# A minibinder against phosphohistidine phosphatase SixA

The target was the bacterial phosphohistidine phosphatase SixA.

Target sequence: MVGAAMLYLVRHAKAEAAPPGGDDAMRPLSREGREDTVLAGRGLRRIGVRVELVLTSPLRRARETAHLLALELKAEVRVHGALAPGTPAEELVQSLVEFSGTKSLALVGHEPDMGQMASFLLLGDAARLQMPFKSGQVAAVEVASLPPRAPGLLRWFATQQQLAIIGS

Starting binder sequence: MRVIIVSYKGVRYRRENYKELLEKILEYAAKNGEVFIKVPKSPEEAKKFEEIFKKLNFGEEVIEIQ

In silico complex, binder last:
């Protein structure tokens, strides 16, 4: 991979609401969320996205998003605990040390974590950039190494709808 | 959907303006709704994306942000 590794930051797709008293971690994707994720995965493939590994939050909605994308991208999926909601961006970045040889990696997580991660990757601080992700939105960030030691380059930022249109 | 191809020559090496550039890009995307933003590293990469979006019958616009 000439020039850098690619990180794809993904907010999970639309999920069903939890019933009263239900387990938030077990909320599945909605029908719309599943359908749009399949199309978005095709869109990612069409624009040349290659991913060696998809890391996902342990929460069901993230795992389902990751598996649907990975099916279209023919990538391996692994649960990565640091992607659970609430992990500070600095800690999440450091957790990527075990993937230091990987040239292309997708990270499926939650808001505000993905926006904070993007700010950290691009500007060195989780709070300097307001970059909220919509459900299913993807940011492509080029970094010089895994884990990153210097700020990265935003290559694109696409909504799930945009990717689904490309994949249609 | 309209495709915006953003070029920012040299900005990566002049960190003082990078945040401002990112904010402009994000503001532009939010204001225009259905804009796919691509930041190519080379003319060849830009042409590759133009070809993809042309096949999909999308309009495109190239802007340069300093």
């Amino acid at each position: 991979m000439v020039g850098a590794a690619m990180l794809y930051l993904v907010r999970h797709a639309k999920a069903e609401a939890a019933p009263p008293g239900g387990d938030d971690a077990m909320r599945p994707l909605s029908r719309e969320g599943r359908e749009d994720t399949v199309l978005a995965g095709r869109g990612l493939r069409r624009i040349g996205v290659r991913v060696e590994l998809v890391l996902t939050s342990p929460l069901r909605r993230a795992r389902e998003t990751a598996h649907l994308l990975a099916l279209e991208l023919k990538a391996e999926v692994r649960v990565h605990g640091a992607l659970a909601p609430g992990t500070p961006a600095e800690e999440l970045v450091q957790s990527l040390v075990e993937f230091s040889g990987t040239k292309s990696l997708a990270l499926v997580g939650h808001e505000p974590d993905m926006g904070q991660m993007a700010s950290f990757l691009l500007l060195g601080d989780a709070a300097r950039l307001q970059m909220p992700f919509k459900s299913g939105q993807v940011a492509a960030v080029e970094v010089a190494s895994l884990p990153p030691r210097a700020p990265g380059l935003l290559r694109w930022f696409a909504t799930q709808q945009q990717l689904a249109i490309i994949g249609s | 959907m309209r495709v915006i191809i953003v070029s920012y020559k040299g900005v990566r090496y002049r960190r003082e303006n990078y945040k401002e550039l990112l904010e402009k890009i994000l503001e532009y995307a939010a204001k225009n709704g259905e804009v796919f933003i691509k930041v190519p590293k080379s003319p060849e990469e830009a042409k590759k994306f133009e070809e993809i979006f042309k096949k999909l019958n999308f309009g495109e616009e190239v802007i340069e942000i300093q």

Nothing was measured at the bench, and every structure and effect on binding described here came from a computational model.

## The binder's helices and the loop before its second strand

The first trial combined E23P and E34D, and once they were introduced, the binder was predicted to be neither tighter nor weaker than the parent, meaning the best design so far. Binder Glu23, in the first helix, had only grazed target Arg128 and Leu129, whereas the proline packed on Leu129. In the binder's loop, Glu34 had brushed target Gln161 and Gln162, and the shorter aspartate brushed only Gln162. Small gains and losses elsewhere seemed to cancel, and neither replacement was kept.

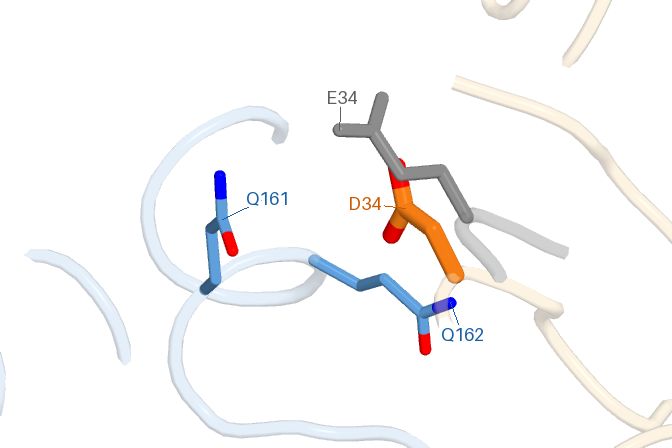
E34D near target Gln161 and Gln162, with the old side chain in gray, the new one in orange and target residues in blue. Throughout, dashed lines are the polar contacts of just the one model drawn; some don't hold up in repeat predictions, and the text doesn't count them.

The second trial was F49W, and according to the prediction, this variant bound far better than the parent. Binder Phe49, in the second helix, had packed on target Ile47, and the tryptophan did the same. Its larger ring may have covered that hydrophobic surface more fully. Elsewhere, binder Ile37 gained a backbone hydrogen bond with target Phe157, and binder Glu34 a salt bridge with target Lys134, so the whole binder may have seated better. This variant became the parent.

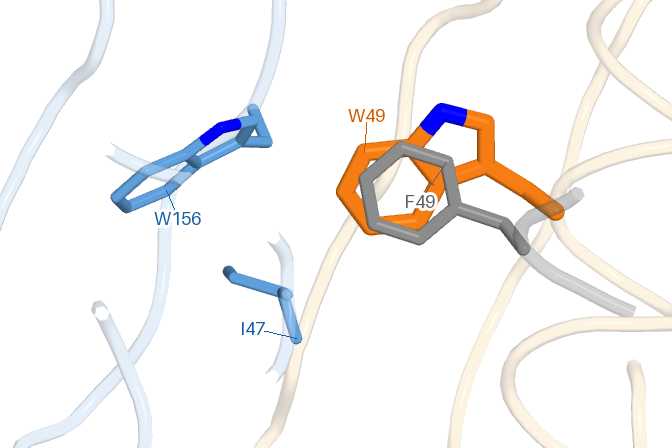
F49W beside target Ile47 and Trp156.

## The surface around target Leu154 and Phe157

The third trial paired I4T with L26Y, and frankly, the mutant looked like a large step backward in the prediction. Binder Ile4, in the first strand, had made no steady contact with the target, while Leu26, in the first helix, had packed on target Leu129, Met131 and Phe157. The variant could not be placed reliably on the target. A rigid, polar-tipped tyrosine may have fitted that greasy patch badly, or the threonine may have unsettled the binder's fold. The two could not be separated, and both were dropped.

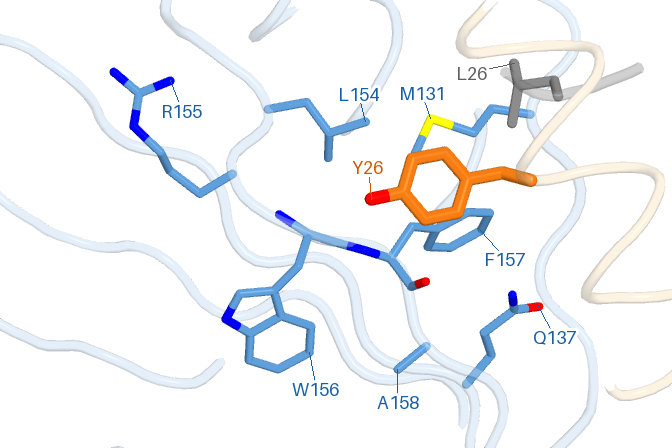
L26Y, with the variant laid onto the parent's pose, near target Met131, Gln137 and Leu154 through Ala158.

With Y18F, the fourth trial, the modelled binder appeared to hold the target far less tightly. Binder Tyr18, in the first helix, had packed on target Leu122 and Leu153 and hydrogen-bonded to the backbone of Leu154. With phenylalanine, the model found no convincing arrangement of the complex. Only a hydroxyl had been removed, which suggested that its hydrogen bond anchored the helix against the target's strand. The tyrosine stayed.

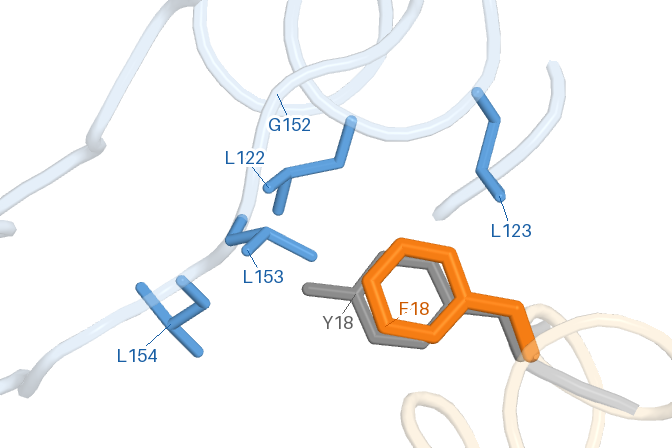
Y18F among target Leu122, Leu123, Gly152, Leu153 and Leu154.

The fifth trial combined Y18F with K41M, and the prediction put it far behind the parent. Binder Lys41, in the loop after the second strand, had formed a salt bridge with target Glu142 while lying against the like-charged Arg155. Methionine removed both the attraction and the repulsion, but again no dependable pose emerged. Since Y18F alone had done as much, this said little about position 41, and the pair was discarded.

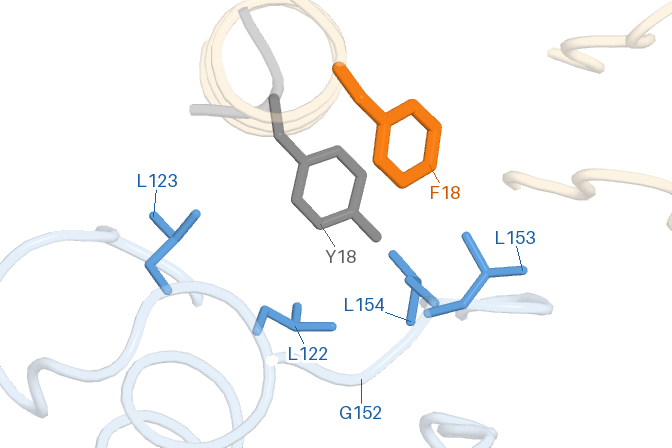
Y18F in the double variant, with target Leu122, Leu123 and Gly152 through Leu154.

Once K41I and F58R were introduced in the sixth trial, the binder was predicted to be weaker. Ile41 still packed on target Arg155 but gave up the salt bridge to Glu142. Binder Phe58, in the loop after the second helix, had covered target Ile165 and Ile166, whereas the arginine made no lasting contact. Binder Arg15 also lost its hydrogen bonds to the target backbone. Uncovering the isoleucines was a plausible cost, though the blame could not be divided, and neither replacement was retained.

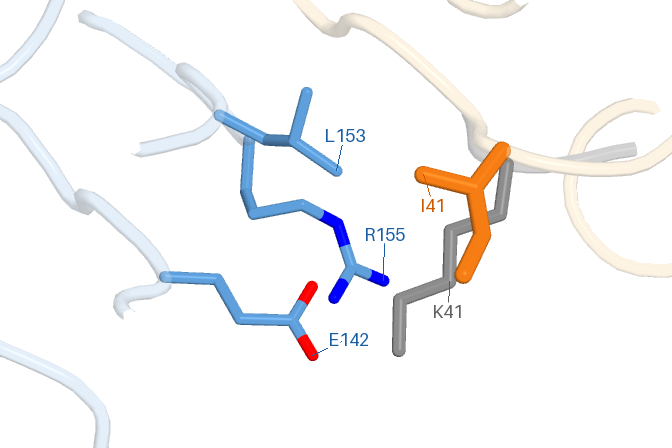
K41I near target Glu142, Leu153 and Arg155.

According to the prediction, L26M, the seventh trial, bound better than the parent. The methionine packed on the same target residues as the leucine had: Leu129, Met131 and Phe157. The contacts therefore offered no clear explanation, though a flexible, unbranched side chain may have followed this hydrophobic surface more closely. That reading would also fit the earlier result with the bulky tyrosine. L26M was carried forward alongside F49W.

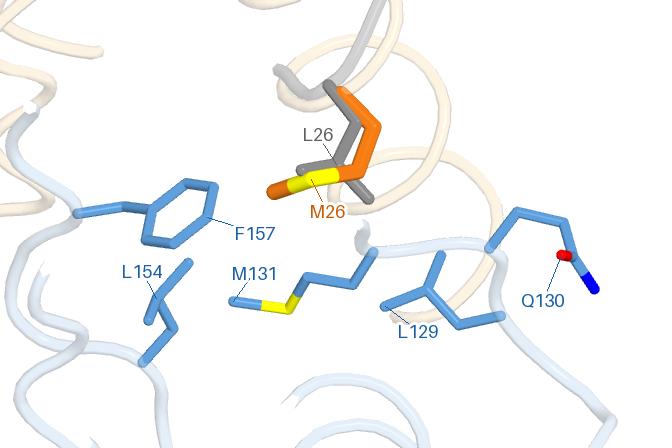
L26M beside target Leu129, Gln130, Met131, Leu154 and Phe157.

## The paired strands and the loop leading into them

The eighth trial, V39I, looked like a wash in the model. Binder Val39, in the second strand, had packed on target Leu154 and made a backbone-to-backbone hydrogen bond with Arg155. Isoleucine preserved both. The two residues are beta-branched and well suited to a strand, and the extra carbon apparently added nothing useful, so the valine remained.

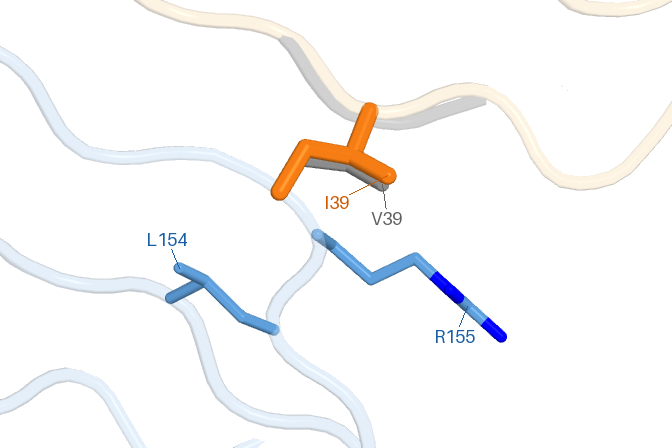
V39I next to target Leu154 and Arg155.

With E34D and V39I together in the ninth trial, the binder was predicted to bind about as tightly as the parent. Ile39 again behaved like the valine. Binder Glu34 had by now been hydrogen-bonding to target Thr159 and packing on Gln161, and the aspartate kept only the packing. As V39I alone had been neutral, that side-chain hydrogen bond seemed dispensable. The parent was unchanged.

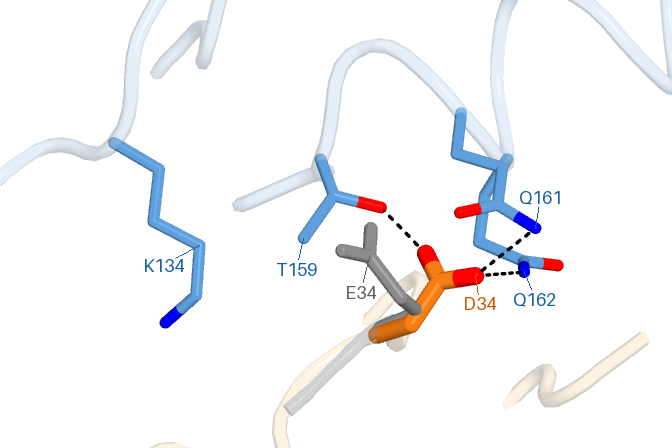
E34D near target Lys134, Thr159, Gln161 and Gln162.

The tenth trial was I37Y, which was expected to come out far behind the parent. Binder Ile37, in the second strand, had paired through its backbone with target Phe157. The tyrosine kept that bond and added packing on target Leu154 and Arg155, but binder Val35 lost its backbone pairing with target Thr159, and binder Glu34 came off Gln161. The ring had probably made room for itself by prying up one end of the strand, and it was not kept.

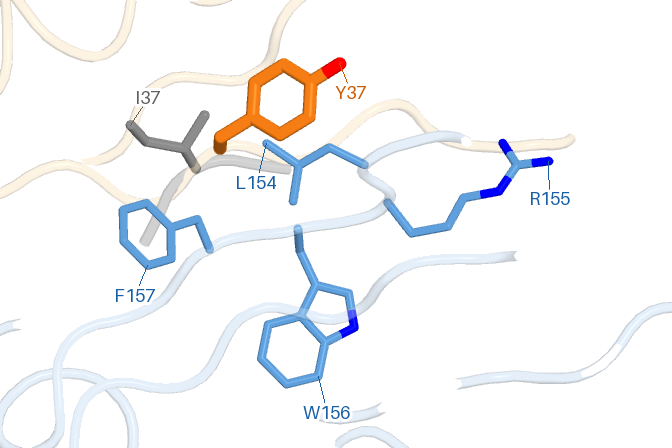
I37Y alongside target Leu154, Arg155, Trp156 and Phe157.

Once R2S and V35Q were introduced in the eleventh trial, the modelled binder became much weaker. The backbone of binder Arg2, in the first strand, had hydrogen-bonded to target Gln162, which the serine merely grazed. Binder Val35, just before the second strand, had hydrogen-bonded through its backbone to target Thr159, whereas the glutamine only skimmed Phe157, Thr159 and Gln162. The original side chains may have helped hold those backbone segments in position. Either replacement could have been responsible, and both were set aside.

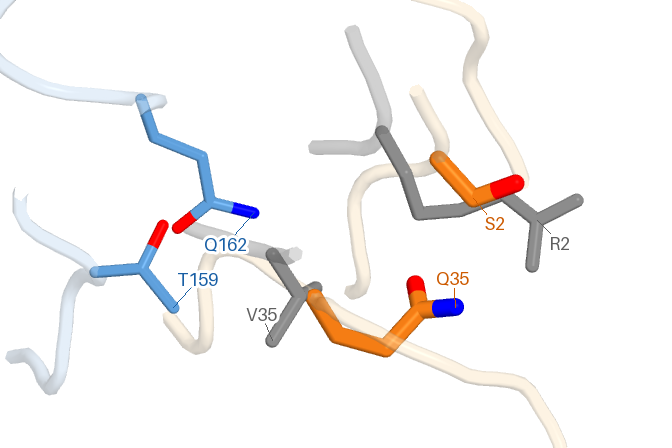
V35Q and R2S near target Thr159 and Gln162.

According to the prediction, G33Y, the twelfth trial, bound far worse than the parent. Binder Gly33, in the same loop, had only lightly touched target Lys134 and Thr159, and the tyrosine added just a glancing contact with Gln162. Meanwhile, binder Glu34 lost its hold on target Thr159 and Gln161, and Val35 lost its backbone pairing with Thr159. Glycine can adopt backbone angles that other residues resist, and the loop may have depended on that freedom, so Gly33 stayed.

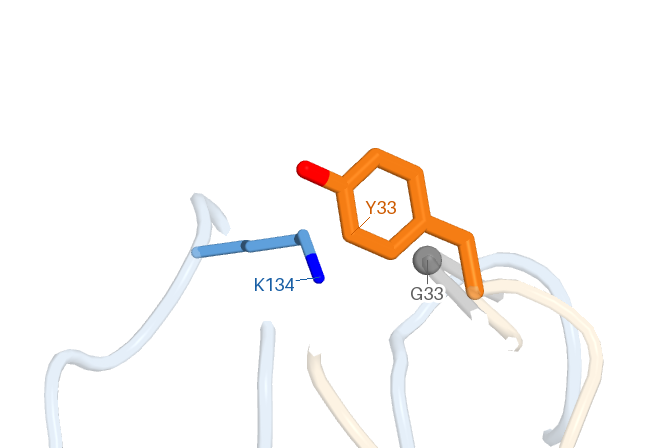
G33Y near target Lys134.

The thirteenth trial, G33W, honestly looked like a big step backward in the model. Unlike the glycine, the tryptophan packed on target Gln161, but binder Glu34 and Val35 lost the same contacts as they had with tyrosine. Both aromatics thus seemed to distort the loop, whether through sheer bulk or by restricting its backbone. This replacement was dropped too.

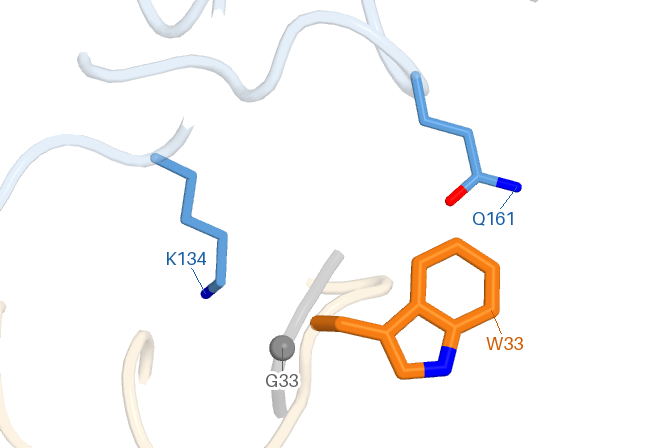
G33W near target Lys134 and Gln161.

## The margins of the interface

With Y13W and K41Y, the fourteenth trial, the binder was predicted to bind more tightly. Binder Tyr13, in the first helix, had packed on target Leu153, whereas the tryptophan had no steady contact. At binder position 41, the tyrosine gave up the lysine's salt bridge with target Glu142, but it packed on Leu153, Leu154 and Arg155 and hydrogen-bonded to the backbone of Leu154. It also removed a positive charge from beside Arg155. A ring with a hydroxyl could plausibly do more here than the earlier isoleucine, although neither new replacement was tried alone. Both entered the parent.

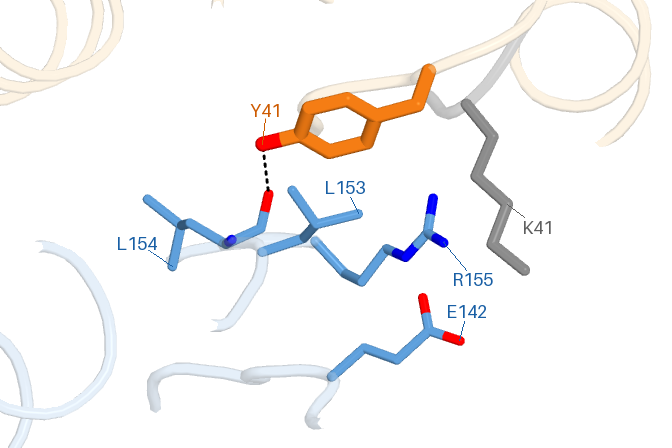
K41Y with target Glu142, Leu153, Leu154 and Arg155.

The fifteenth trial was E60V, and the computation placed it far behind the parent. Neither the glutamate nor the valine at this binder loop position made steady contact with the target. Even so, binder Val35 lost its hydrogen bonds to target Thr159, and binder Phe36 its packing on Leu163. The effect was presumably indirect, and the local contacts did not explain it. Glu60 was retained.

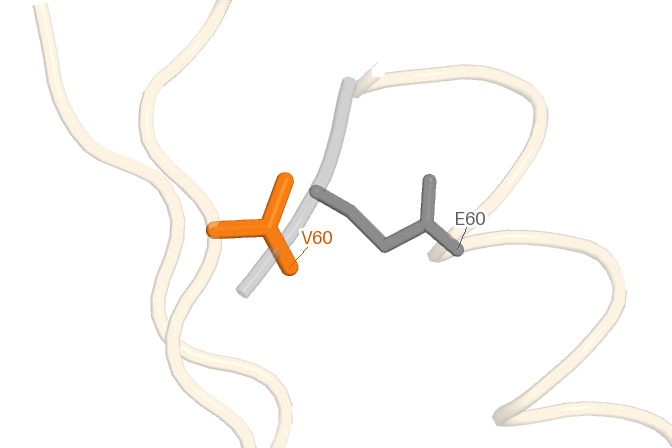
E60V, with no target residue close enough to be drawn.

Once I37V was introduced in the sixteenth trial, the binder became weaker in the prediction. The valine kept the backbone hydrogen bond with target Phe157, and the only contact lost was a distant one, between binder Ile52 and target Ile47. Taken with I37Y, this suggested a space suited to isoleucine, which valine underfilled and tyrosine overfilled. The isoleucine stayed.

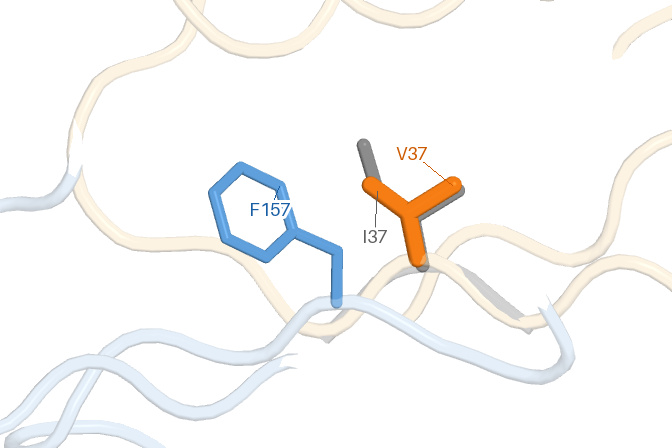
I37V beside target Phe157.

According to the prediction, E27K, the seventeenth trial, bound essentially no differently from the parent. Position 27 lay in the binder's first helix, and neither residue engaged the target steadily. Binder Met26 slipped off target Leu129, while binder Tyr18 gained packing on Leu123. The charge reversal was probably tolerated because the side chain had no partner on the target, and it was not carried forward.

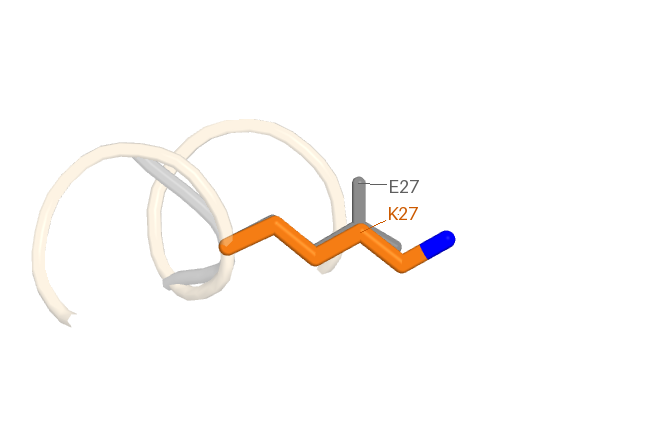
E27K, with no target residue near enough to be shown.

## What SixA wants from a binder

The best design came from the fourteenth trial and carried Y13W, L26M, K41Y and F49W. It was predicted to bind far better than the starting design, with a confidently modelled interface.

Final binder sequence: MRVIIVSYKGVRWRRENYKELLEKIMEYAAKNGEVFIKVPYSPEEAKKWEEIFKKLNFGEEVIEIQ

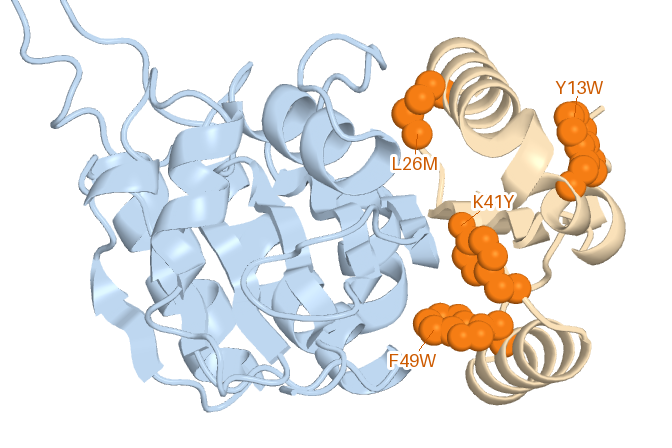
The whole final complex, with the target in pale blue, the binder in pale orange and the side chains that differ from the start as orange spheres.

The predictions favored a binder that paired its backbone with the target's strand, through binder Val35, Ile37 and Val39 opposite target Thr159, Phe157 and Arg155. Isoleucine was preferred at 37, valine or isoleucine served at 39, and Gly33 appeared to keep the approaching loop in shape.

On one side of that pairing, they favored Tyr18, with its hydroxyl directed at the backbone of target Leu154, and a flexible methionine at 26 against target Leu129, Met131 and Phe157. Binder Tyr41 also reached the Leu154 backbone, though its benefit was seen only together with Trp13. On the other side, they favored tryptophan at 49 over target Ile47 and Trp156. Binder Leu22, Phe36 and Phe58 supplied further hydrophobic cover, and binder Glu45 formed a salt bridge with target Arg155, but none of these was tested alone.

The predictions argued against removing the Tyr18 hydroxyl, putting aromatics at 33 or 37, shrinking Ile37, or replacing Glu60 with valine. More tentatively, they disfavored tyrosine at 26, glutamine at 35 and arginine at 58. Above all, they favored preserving the strand pairing, since new side-chain contacts did not make up for loosening it at target Thr159.